Target, a bacterial ABM domain-containing protein: MSGQQVTVTARLKVKQGLEDRLREEFEPVIALTRSEDGCINYDLHQSIEDPSLFLLHENWASQAILDLHLQQPYIRALGAKAEEFLVEPPEVKLWQQIVNN

Starting binder, a nanobody (VHH): EVQLVESGGGLVQAGGSLRLSCAASGRLSFFGAVGWFRQAPGKERTFVARIRVKSGNTYYADSVKGRFTISRDNAKNTVYLQMNSLKPEDTAIYYCAAQWMSGDYPLFSYWGQGTQVTVSS

Structure prediction before any mutation:
């Protein structure tokens, strides 16, 4: 396999009362993203303690594939609307899994 | 739609200065980072400088360190590139770009249409 798998976490803080808006905006994005070649998982989570806090946990077959995902029209469209329902830009971090065999 | 509009390009003699501006249609503070890239004729687009909007931290390509300064004015929704000690090899179309995400990811999702900078010897 060329390229090393990359894990992504994205932390999203939604404006008070717009939690359902975030879920609605992400519903089609999740479906489209999971159909992309090299998307291993794309899972949205809501914080148990703070309903306005969400986490995307993702794995991609390579950095290059993640780059293609982030340039998709539906990701760019989501970014253009994000200020309407998020209090701040999503915080994105990249990780490499430590394999323990 | 996110719109980024560059201005301030032009013709300048070597050793001169120009200041580029990038005006954003949304709040500048809602981007994770804003940066400048350039593309010379027949070449790939290359990184010039970026500023992380929240922290103010700046990063520069080696070829421009000490000569170019990126800055921002949140009240005007504008990012600037001050280009000093210009050289003919700085001749390029300069593009403004923005990341709507914060954190470690380097890729820019939104791009302006570019402004030409020509440095004559």
């Amino acid at each position: 396999m060329s390229g090393q798998q990359v894990t992504v976490t994205a932390r999203l803080k939604v404006k008070q009362g717009l939690e359902d808006r975030l879920r609605e905006e992400f519903e089609p994005v999740i479906a489209l993203t999971r159909s992309e070649d090299g998307c291993i998982n794309y899972d949205l989570h809501q914080s148990i303690e703070d309903p306005s806090l969400f986490l995307l946990h993702e794995n991609w077959a390579s950095q290059a594939i993640l780059d293609l995902h982030l340039q998709q029209p539906y990701i760019r469209a989501l970014g253009a609307k994000a200020e309407e329902f998020l209090v701040e830009p999503p915080e994105v971090k990249l990780w490499q899994q430590i394999v323990n065999n | 739609e996110v719109q980024l509009v560059e201005s301030g390009g032009g013709l300048v003699q070597a050793g001169g200065s120009l200041r580029l501006s990038c005006a954003a249609s949304g709040r500048l503070s809602f981007f994770g980072a804003v940066g400048w890239f350039r593309q010379a004729p027949g070449k790939e687009r290359t990184f010039v400088a970026r500023i992380r909007v929240k922290s103010g931290n700046t990063y520069y390509a080696d070829s421009v360190k000490g000569r170019f300064t990126i800055s921002r004015d949140n009240a005007k929704n504008t990012v600037y590139l001050q280009m000093n000690s210009l050289k003919p090899e700085d001749t390029a179309i300069y593009y403004c770009a923005a990341q709507w995400m914060s954190g470690d990811y380097p890729l820019f999702s939104y791009w302006g249409q570019g402004t030409q900078v020509t440095v004559s010897s």

The site comprised a helical surface including Asp67, Leu70 and Arg76 to Glu83, the loop from Leu86 to Pro90, and a strand carrying Val92 and Leu94. Initially, the binder's CDR1 met Glu83 and the loop, while CDR3 spanned the helical surface and strand. Residues are numbered sequentially along each chain, not by an antibody scheme. All structures and binding outcomes were computed, and none was measured. Each trial mutated the baseline, the best binder up to that point.

In trial 1, Gly32→Asp/Ala33→Gly/Trp100→Phe/Ser102→Ala produced much tighter predicted binding and became the baseline. In CDR3, Trp100 had contacted target Leu78, Gly79, Ala82 and Pro90, whereas Phe100 lay against Gly79, Pro89 and Pro90. Ala102 traded serine's hydrogen bonds to the Pro90 and Val92 backbone for nonpolar contact with Val92. CDR1 positions 32 and 33 made little or no contact. The binder shifted, and its Tyr105 gained a hydrogen bond to Gln63. The smaller ring may have seated better against the prolines, but no mutation was isolated.

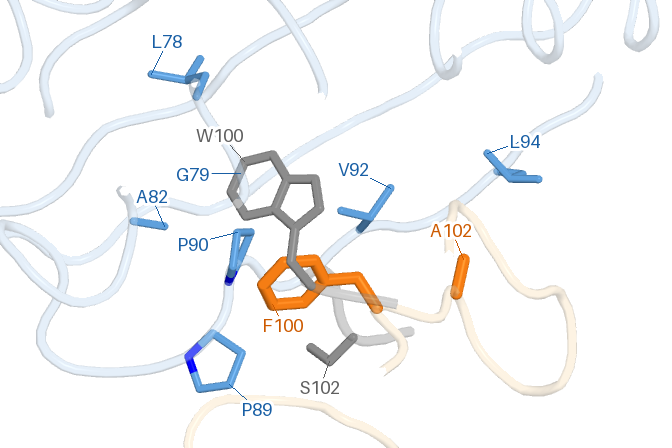
Trp100→Phe/Ser102→Ala near target Gly79, Pro89, Pro90 and Val92, with old side chains gray, new ones orange and target residues blue. In every panel, a dashed line is a polar contact in that particular model; the text goes by what most predictions agree on, which may be fewer bonds.

In trial 2, Phe100→Thr/Tyr110→Gln was predicted to disfavor the interaction. Thr100 only grazed the target prolines. CDR3 Tyr110 had rested on Gly79 and Ala80 and hydrogen-bonded to the Arg76 and Ala80 backbone, but glutamine held no lasting contact. The binder moved, and its Arg27 lost Glu83. Removing both rings probably left this shallow surface poorly covered.

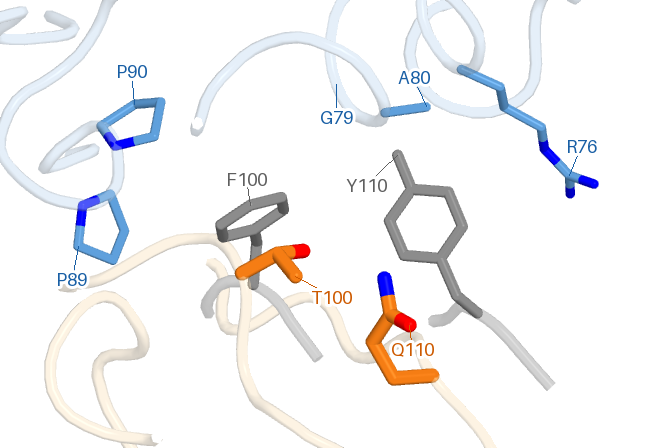
Phe100→Thr/Tyr110→Gln with target Arg76, Gly79, Ala80, Pro89 and Pro90.

In trial 3, Phe100→Ala/Ala102→Trp/Tyr105→Asn/Leu107→Val likely hindered complex formation severely, according to the model. No reliable binding orientation emerged. The mutations shortened CDR3 side chains that had reached the target prolines (Phe100), Gln63, Asp67 and Leu94 (Tyr105), and Leu70 and Val92 (Leu107), and added bulk beside Val92. Their effects could not be separated.

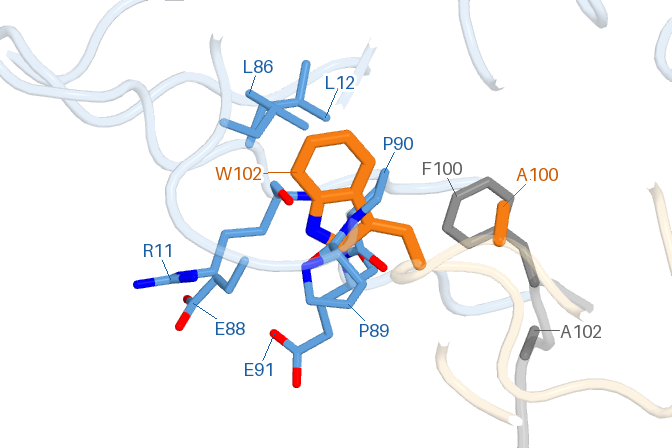
Ala102→Trp/Phe100→Ala, overlaid on the baseline pose, near target Glu88, Pro89, Pro90 and Glu91.

In trial 4, Phe30→Met/Asp32→Trp/Tyr105→Lys/Tyr110→Trp produced much looser predicted binding, with uncertain placement. CDR1 Phe30 had nestled among target Ala82, Glu83, Leu86, Glu88 and Pro89. Replacing it and both hydrogen-bonding tyrosines, while enlarging peripheral Asp32, could have disturbed several anchors at once.

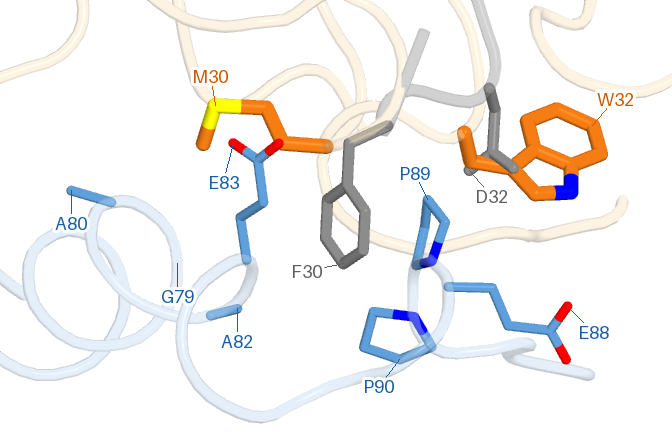
Phe30→Met/Asp32→Trp near target Ala82, Glu83, Glu88 and Pro89.

In trial 5, Ala102→Glu was predicted to disfavor the interaction strongly. Glutamate kept the Val92 contact and reached target Lys93, without a salt bridge. Elsewhere, binder Tyr105 no longer leaned on Gln63, nor Leu107 on Leu70, although Phe108 gained Ile75 and Tyr110 gained packing against Arg76. A long, charged side chain apparently fitted poorly beside the hydrophobic valine.

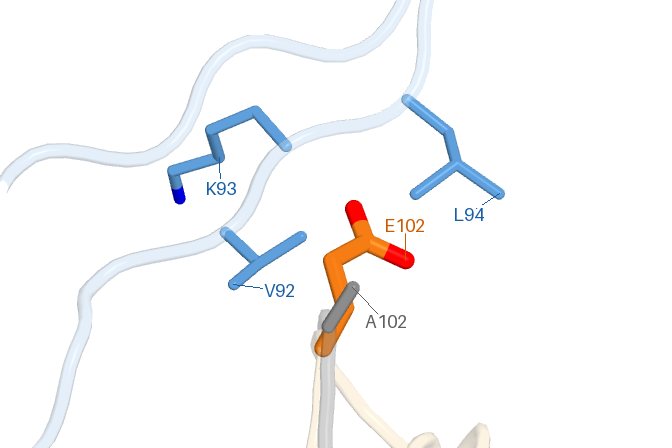
Ala102→Glu with target Val92, Lys93 and Leu94.

In trial 6, Phe30→Leu was expected to impair complex formation greatly, and the binder could not be placed reliably. Leucine is also hydrophobic, so the pocket between the target's Ala82 and Pro89 seemed to need phenylalanine's particular size and flat shape.

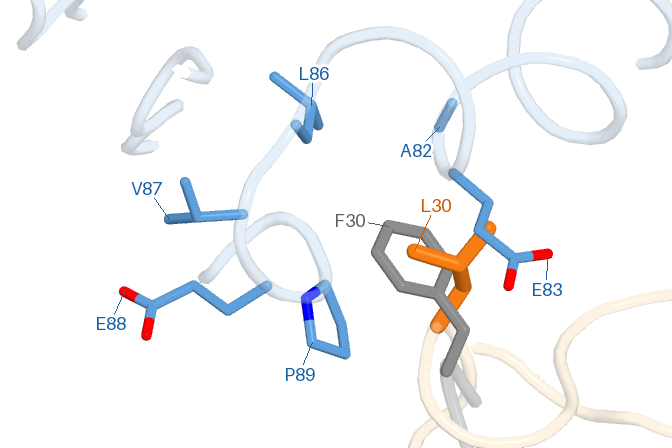
Phe30→Leu, overlaid on the baseline pose, with target Ala82, Glu83 and Leu86 to Pro89.

In trial 7, Tyr110→Asp produced far looser modelled binding and no dependable orientation. The small side chains of target Gly79 and Ala80 leave a helix face that a ring can cover. Aspartate presumably lacked both that surface and the reach to reproduce tyrosine's hydrogen bonds to the backbone.

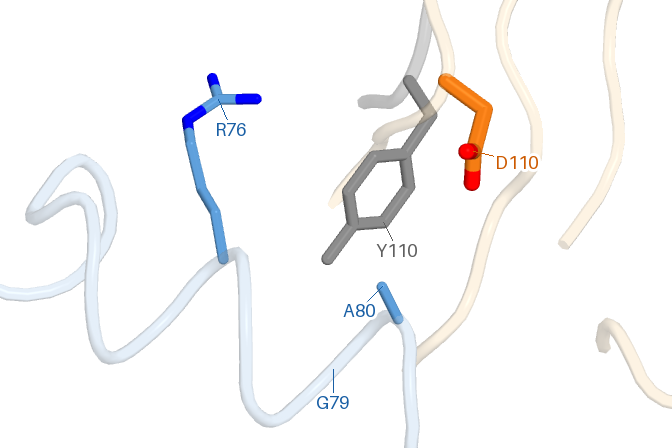
Tyr110→Asp with target Arg76, Gly79 and Ala80.

In trial 8, Phe108→Leu was predicted to favor the interaction and was carried forward. This CDR3 phenylalanine had contacted target Leu70, and leucine contacted both Leu70 and Ile75. A smaller, branched side chain probably fitted these aliphatic neighbors better than a rigid ring.

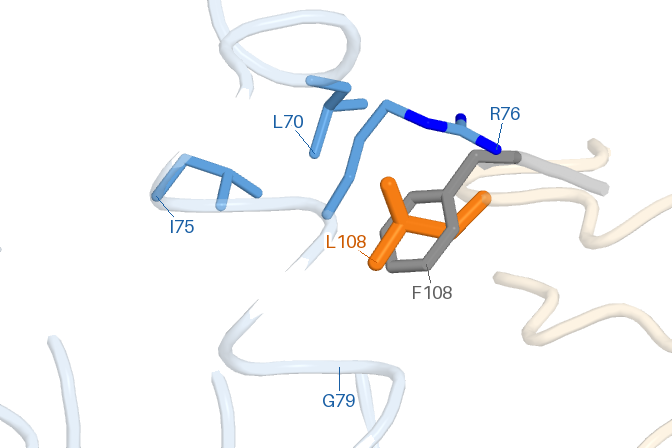
Phe108→Leu with target Leu70, Ile75, Arg76 and Gly79.

In trial 9, Phe30→Tyr likely hampered complex formation greatly, by the model's estimate. Tyrosine met the same target residues as phenylalanine, so the contacts did not explain the result. The pocket may have had no room or partner for the hydroxyl.

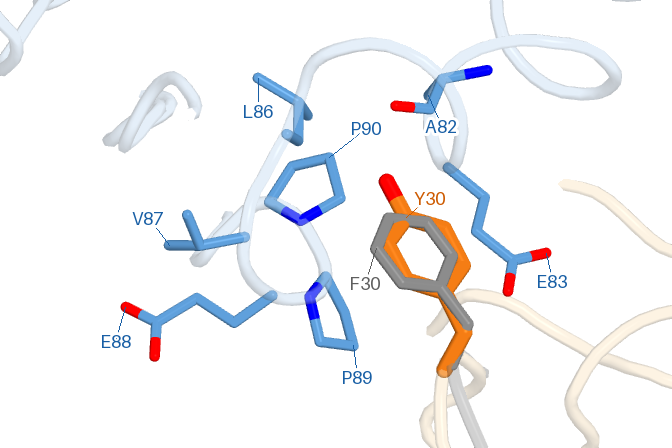
Phe30→Tyr with target Ala82, Glu83 and Leu86 to Pro90.

In trial 10, Arg27→Lys/Ser29→Phe produced tighter predicted binding and became the baseline. In CDR1, Lys27 stayed against target Glu83 but lacked the salt bridge and backbone hydrogen bond made by Arg27. Position 29 had no persistent contact before or after. The contacts left the gain unexplained, though the salt bridge appeared dispensable.

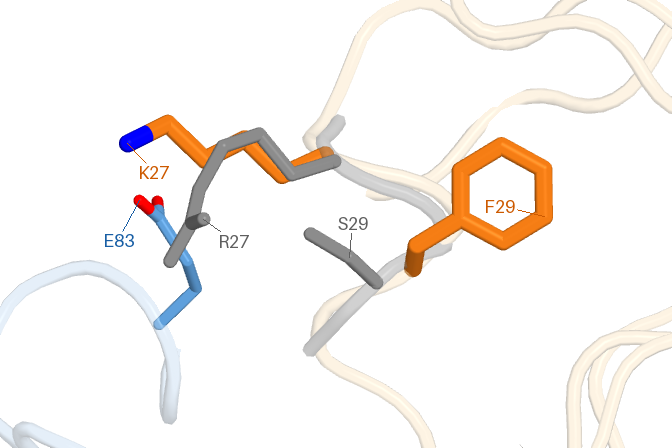
Arg27→Lys/Ser29→Phe with target Glu83.

In trial 11, Phe30→Asn/Asp32→Tyr/Phe100→Ile/Leu107→Met was predicted to disfavor the interaction strongly. Asn30 hydrogen-bonded to target Glu83 but gave up the rest of the pocket. Tyr32 left Pro89, now a contact of the baseline's Asp32, and skimmed Ala80. Ile100 only brushed Gly79 and Pro89, while Met107 retained Leu70 and Val92. The binder shifted, bringing its Phe31 onto Ala82, Glu83 and Leu86 and lifting Tyr110 off Gly79 and Ala80. The new contacts apparently could not replace the lost aromatic packing.

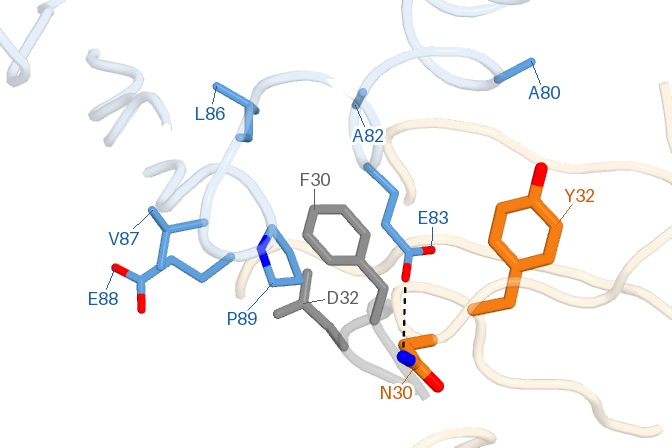
Phe30→Asn/Asp32→Tyr near target Ala80, Ala82, Glu83, Leu86 and Pro89.

In trial 12, Asp32→Leu/Lys54→His/Phe100→Gln/Tyr105→Thr was expected to hinder complex formation severely. Leu32 lost target Pro89, which CDR2 His54 picked up, whereas Lys54 had only grazed Glu88. Gln100 left Gly79 and the prolines for marginal contact with Val92. Thr105 kept Leu94 but lost the hydrogen bonds to Gln63 and Asp67. The binder moved, breaking the hydrogen bonds from its Ser109 and Tyr110 to Arg76. Loss of the CDR3 rings was a plausible cause.

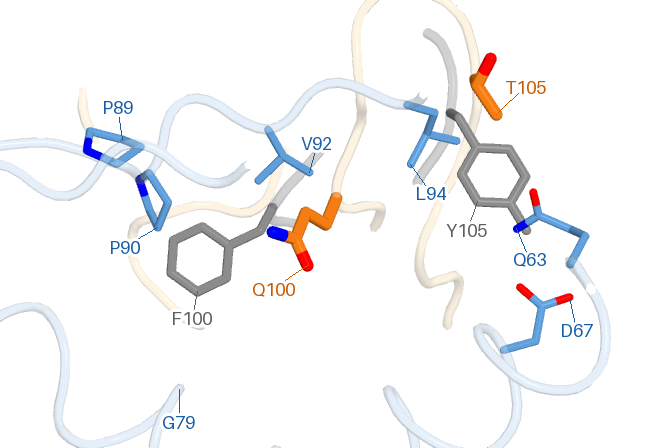
Phe100→Gln/Tyr105→Thr with target Gln63, Asp67, Pro89, Pro90, Val92 and Leu94.

In trial 13, Phe30→Val/Leu108→Ser produced much looser predicted binding, without a reliable placement. Valine was probably too short for the Phe30 pocket, and serine removed the nonpolar bulk of Leu108, which in this baseline lay against target Arg76. Either could have been responsible.

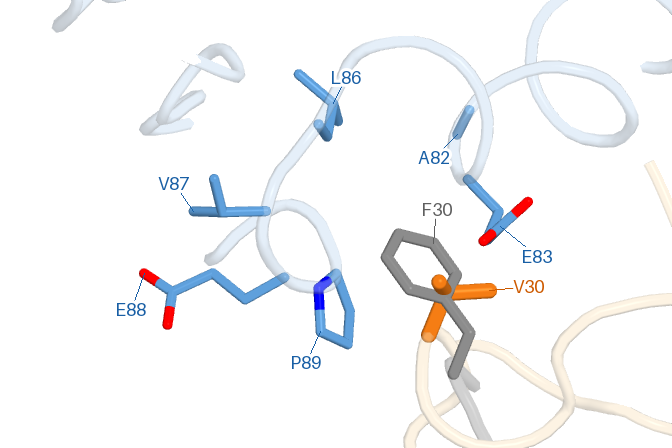
Phe30→Val, overlaid on the baseline pose, with target Ala82, Glu83 and Leu86 to Pro89.

In trial 14, Met101→Phe/Tyr105→His was predicted to leave the interaction about unchanged, and the baseline was kept. CDR3 position 101 touched target Val92 only lightly with either residue. His105 lost tyrosine's hydrogen bonds to Gln63 and Asp67 and merely brushed Gln63 and Leu94. Those bonds therefore seemed nonessential, unless Phe101 compensated in a way the contacts did not show.

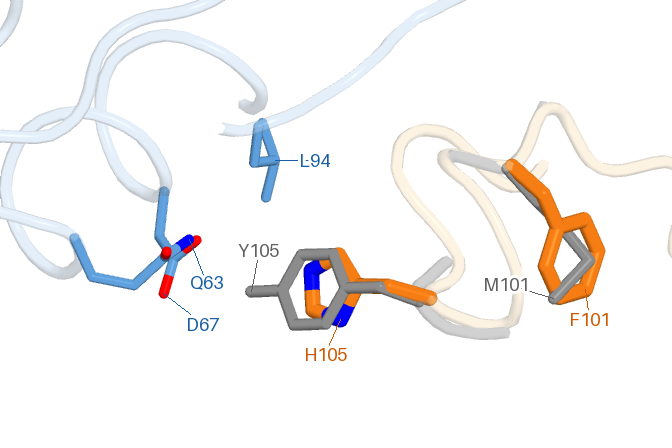
Tyr105→His/Met101→Phe with target Gln63, Asp67 and Leu94.

In trial 15, Leu108→Tyr likely disfavored complex formation greatly, as modelled, and left the orientation uncertain. Together with leucine's advantage over phenylalanine, this suggested that the space beside target Leu70, Ile75 and Arg76 accommodated rings poorly, especially one bearing a hydroxyl.

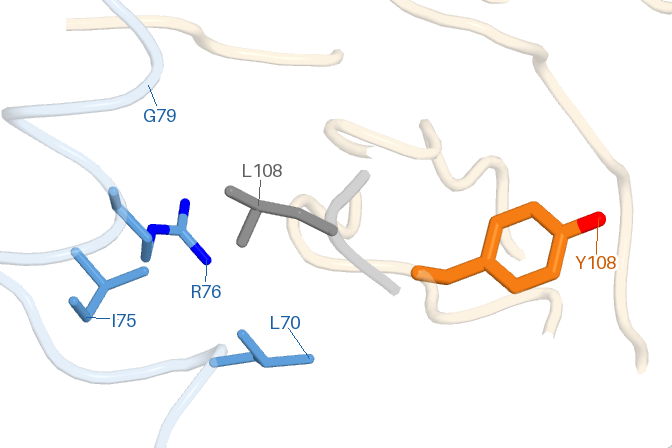
Leu108→Tyr with target Leu70, Ile75, Arg76 and Gly79.

In trial 16, Phe30→Lys/Phe31→Trp produced far looser predicted binding, and no trustworthy complex was obtained. Phe31 had only skimmed target Pro89. Although Glu83 and Glu88 bordered the Phe30 pocket, a positive charge did not appear to substitute for the ring, but the bulkier Trp31 may also have contributed.

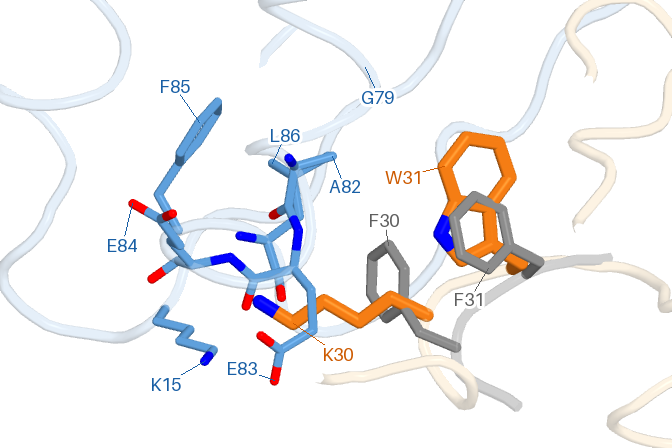
Phe30→Lys/Phe31→Trp, overlaid on the baseline pose, near target Gly79, Ala82, Glu83 and Leu86.

In trial 17, Asp32→Arg/Ser109→Leu was predicted to disfavor the interaction strongly, with no settled orientation. Asp32 had lain against target Pro89, and CDR3 Ser109 had formed a backbone hydrogen bond with Arg76. The charge reversal or the added bulk could each have displaced its loop.

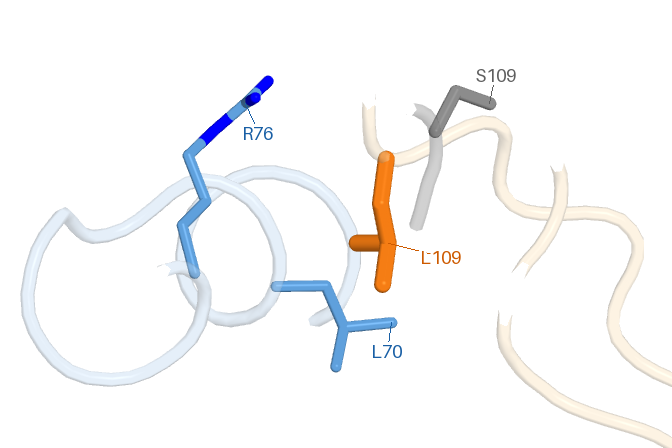
Ser109→Leu with target Leu70 and Arg76.

The best design was that of trial 10, carrying Arg27→Lys/Ser29→Phe/Gly32→Asp/Ala33→Gly/Trp100→Phe/Ser102→Ala/Phe108→Leu. It was predicted to bind far better than the starting nanobody, through a confidently modelled interface.

Final binder: EVQLVESGGGLVQAGGSLRLSCAASGKLFFFDGVGWFRQAPGKERTFVARIRVKSGNTYYADSVKGRFTISRDNAKNTVYLQMNSLKPEDTAIYYCAAQFMAGDYPLLSYWGQGTQVTVSS

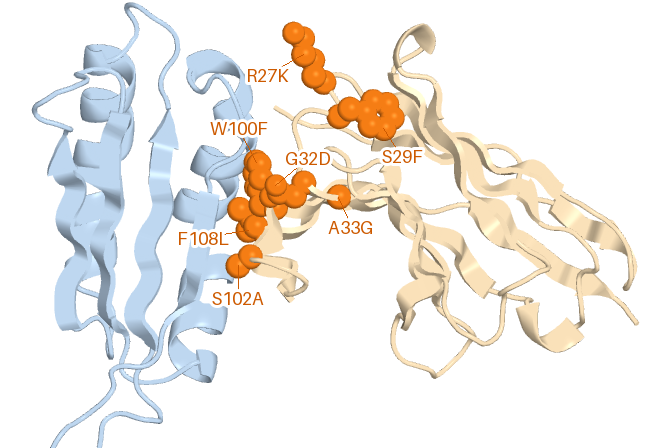
The final complex, with the target pale blue, the binder pale orange and side chains that differ from the start as orange spheres.

Overall, the predictions favored closely fitted nonpolar side chains. At binder position 30 they favored phenylalanine, between target Ala82, Leu86 and Pro89, where even leucine or tyrosine was very costly. They also favored Tyr110 across Gly79 and Ala80, hydrogen-bonded to the helix backbone, a small residue such as alanine at 102 beside Val92, and leucine at 108 near Leu70, Ile75 and Arg76. Phe100 on Gly79 and the prolines, Leu107 on Leu70 and Val92, and the Ser109 backbone at Arg76 completed the core, although these positions were never varied alone. Position 105 accepted tyrosine or, alongside Phe101, histidine, and position 27 needed no salt bridge to Glu83. The predictions argued against replacing Phe30, introducing acidic residues at 102 or 110, placing a ring at 108, and trading aromatic packing for polar contacts.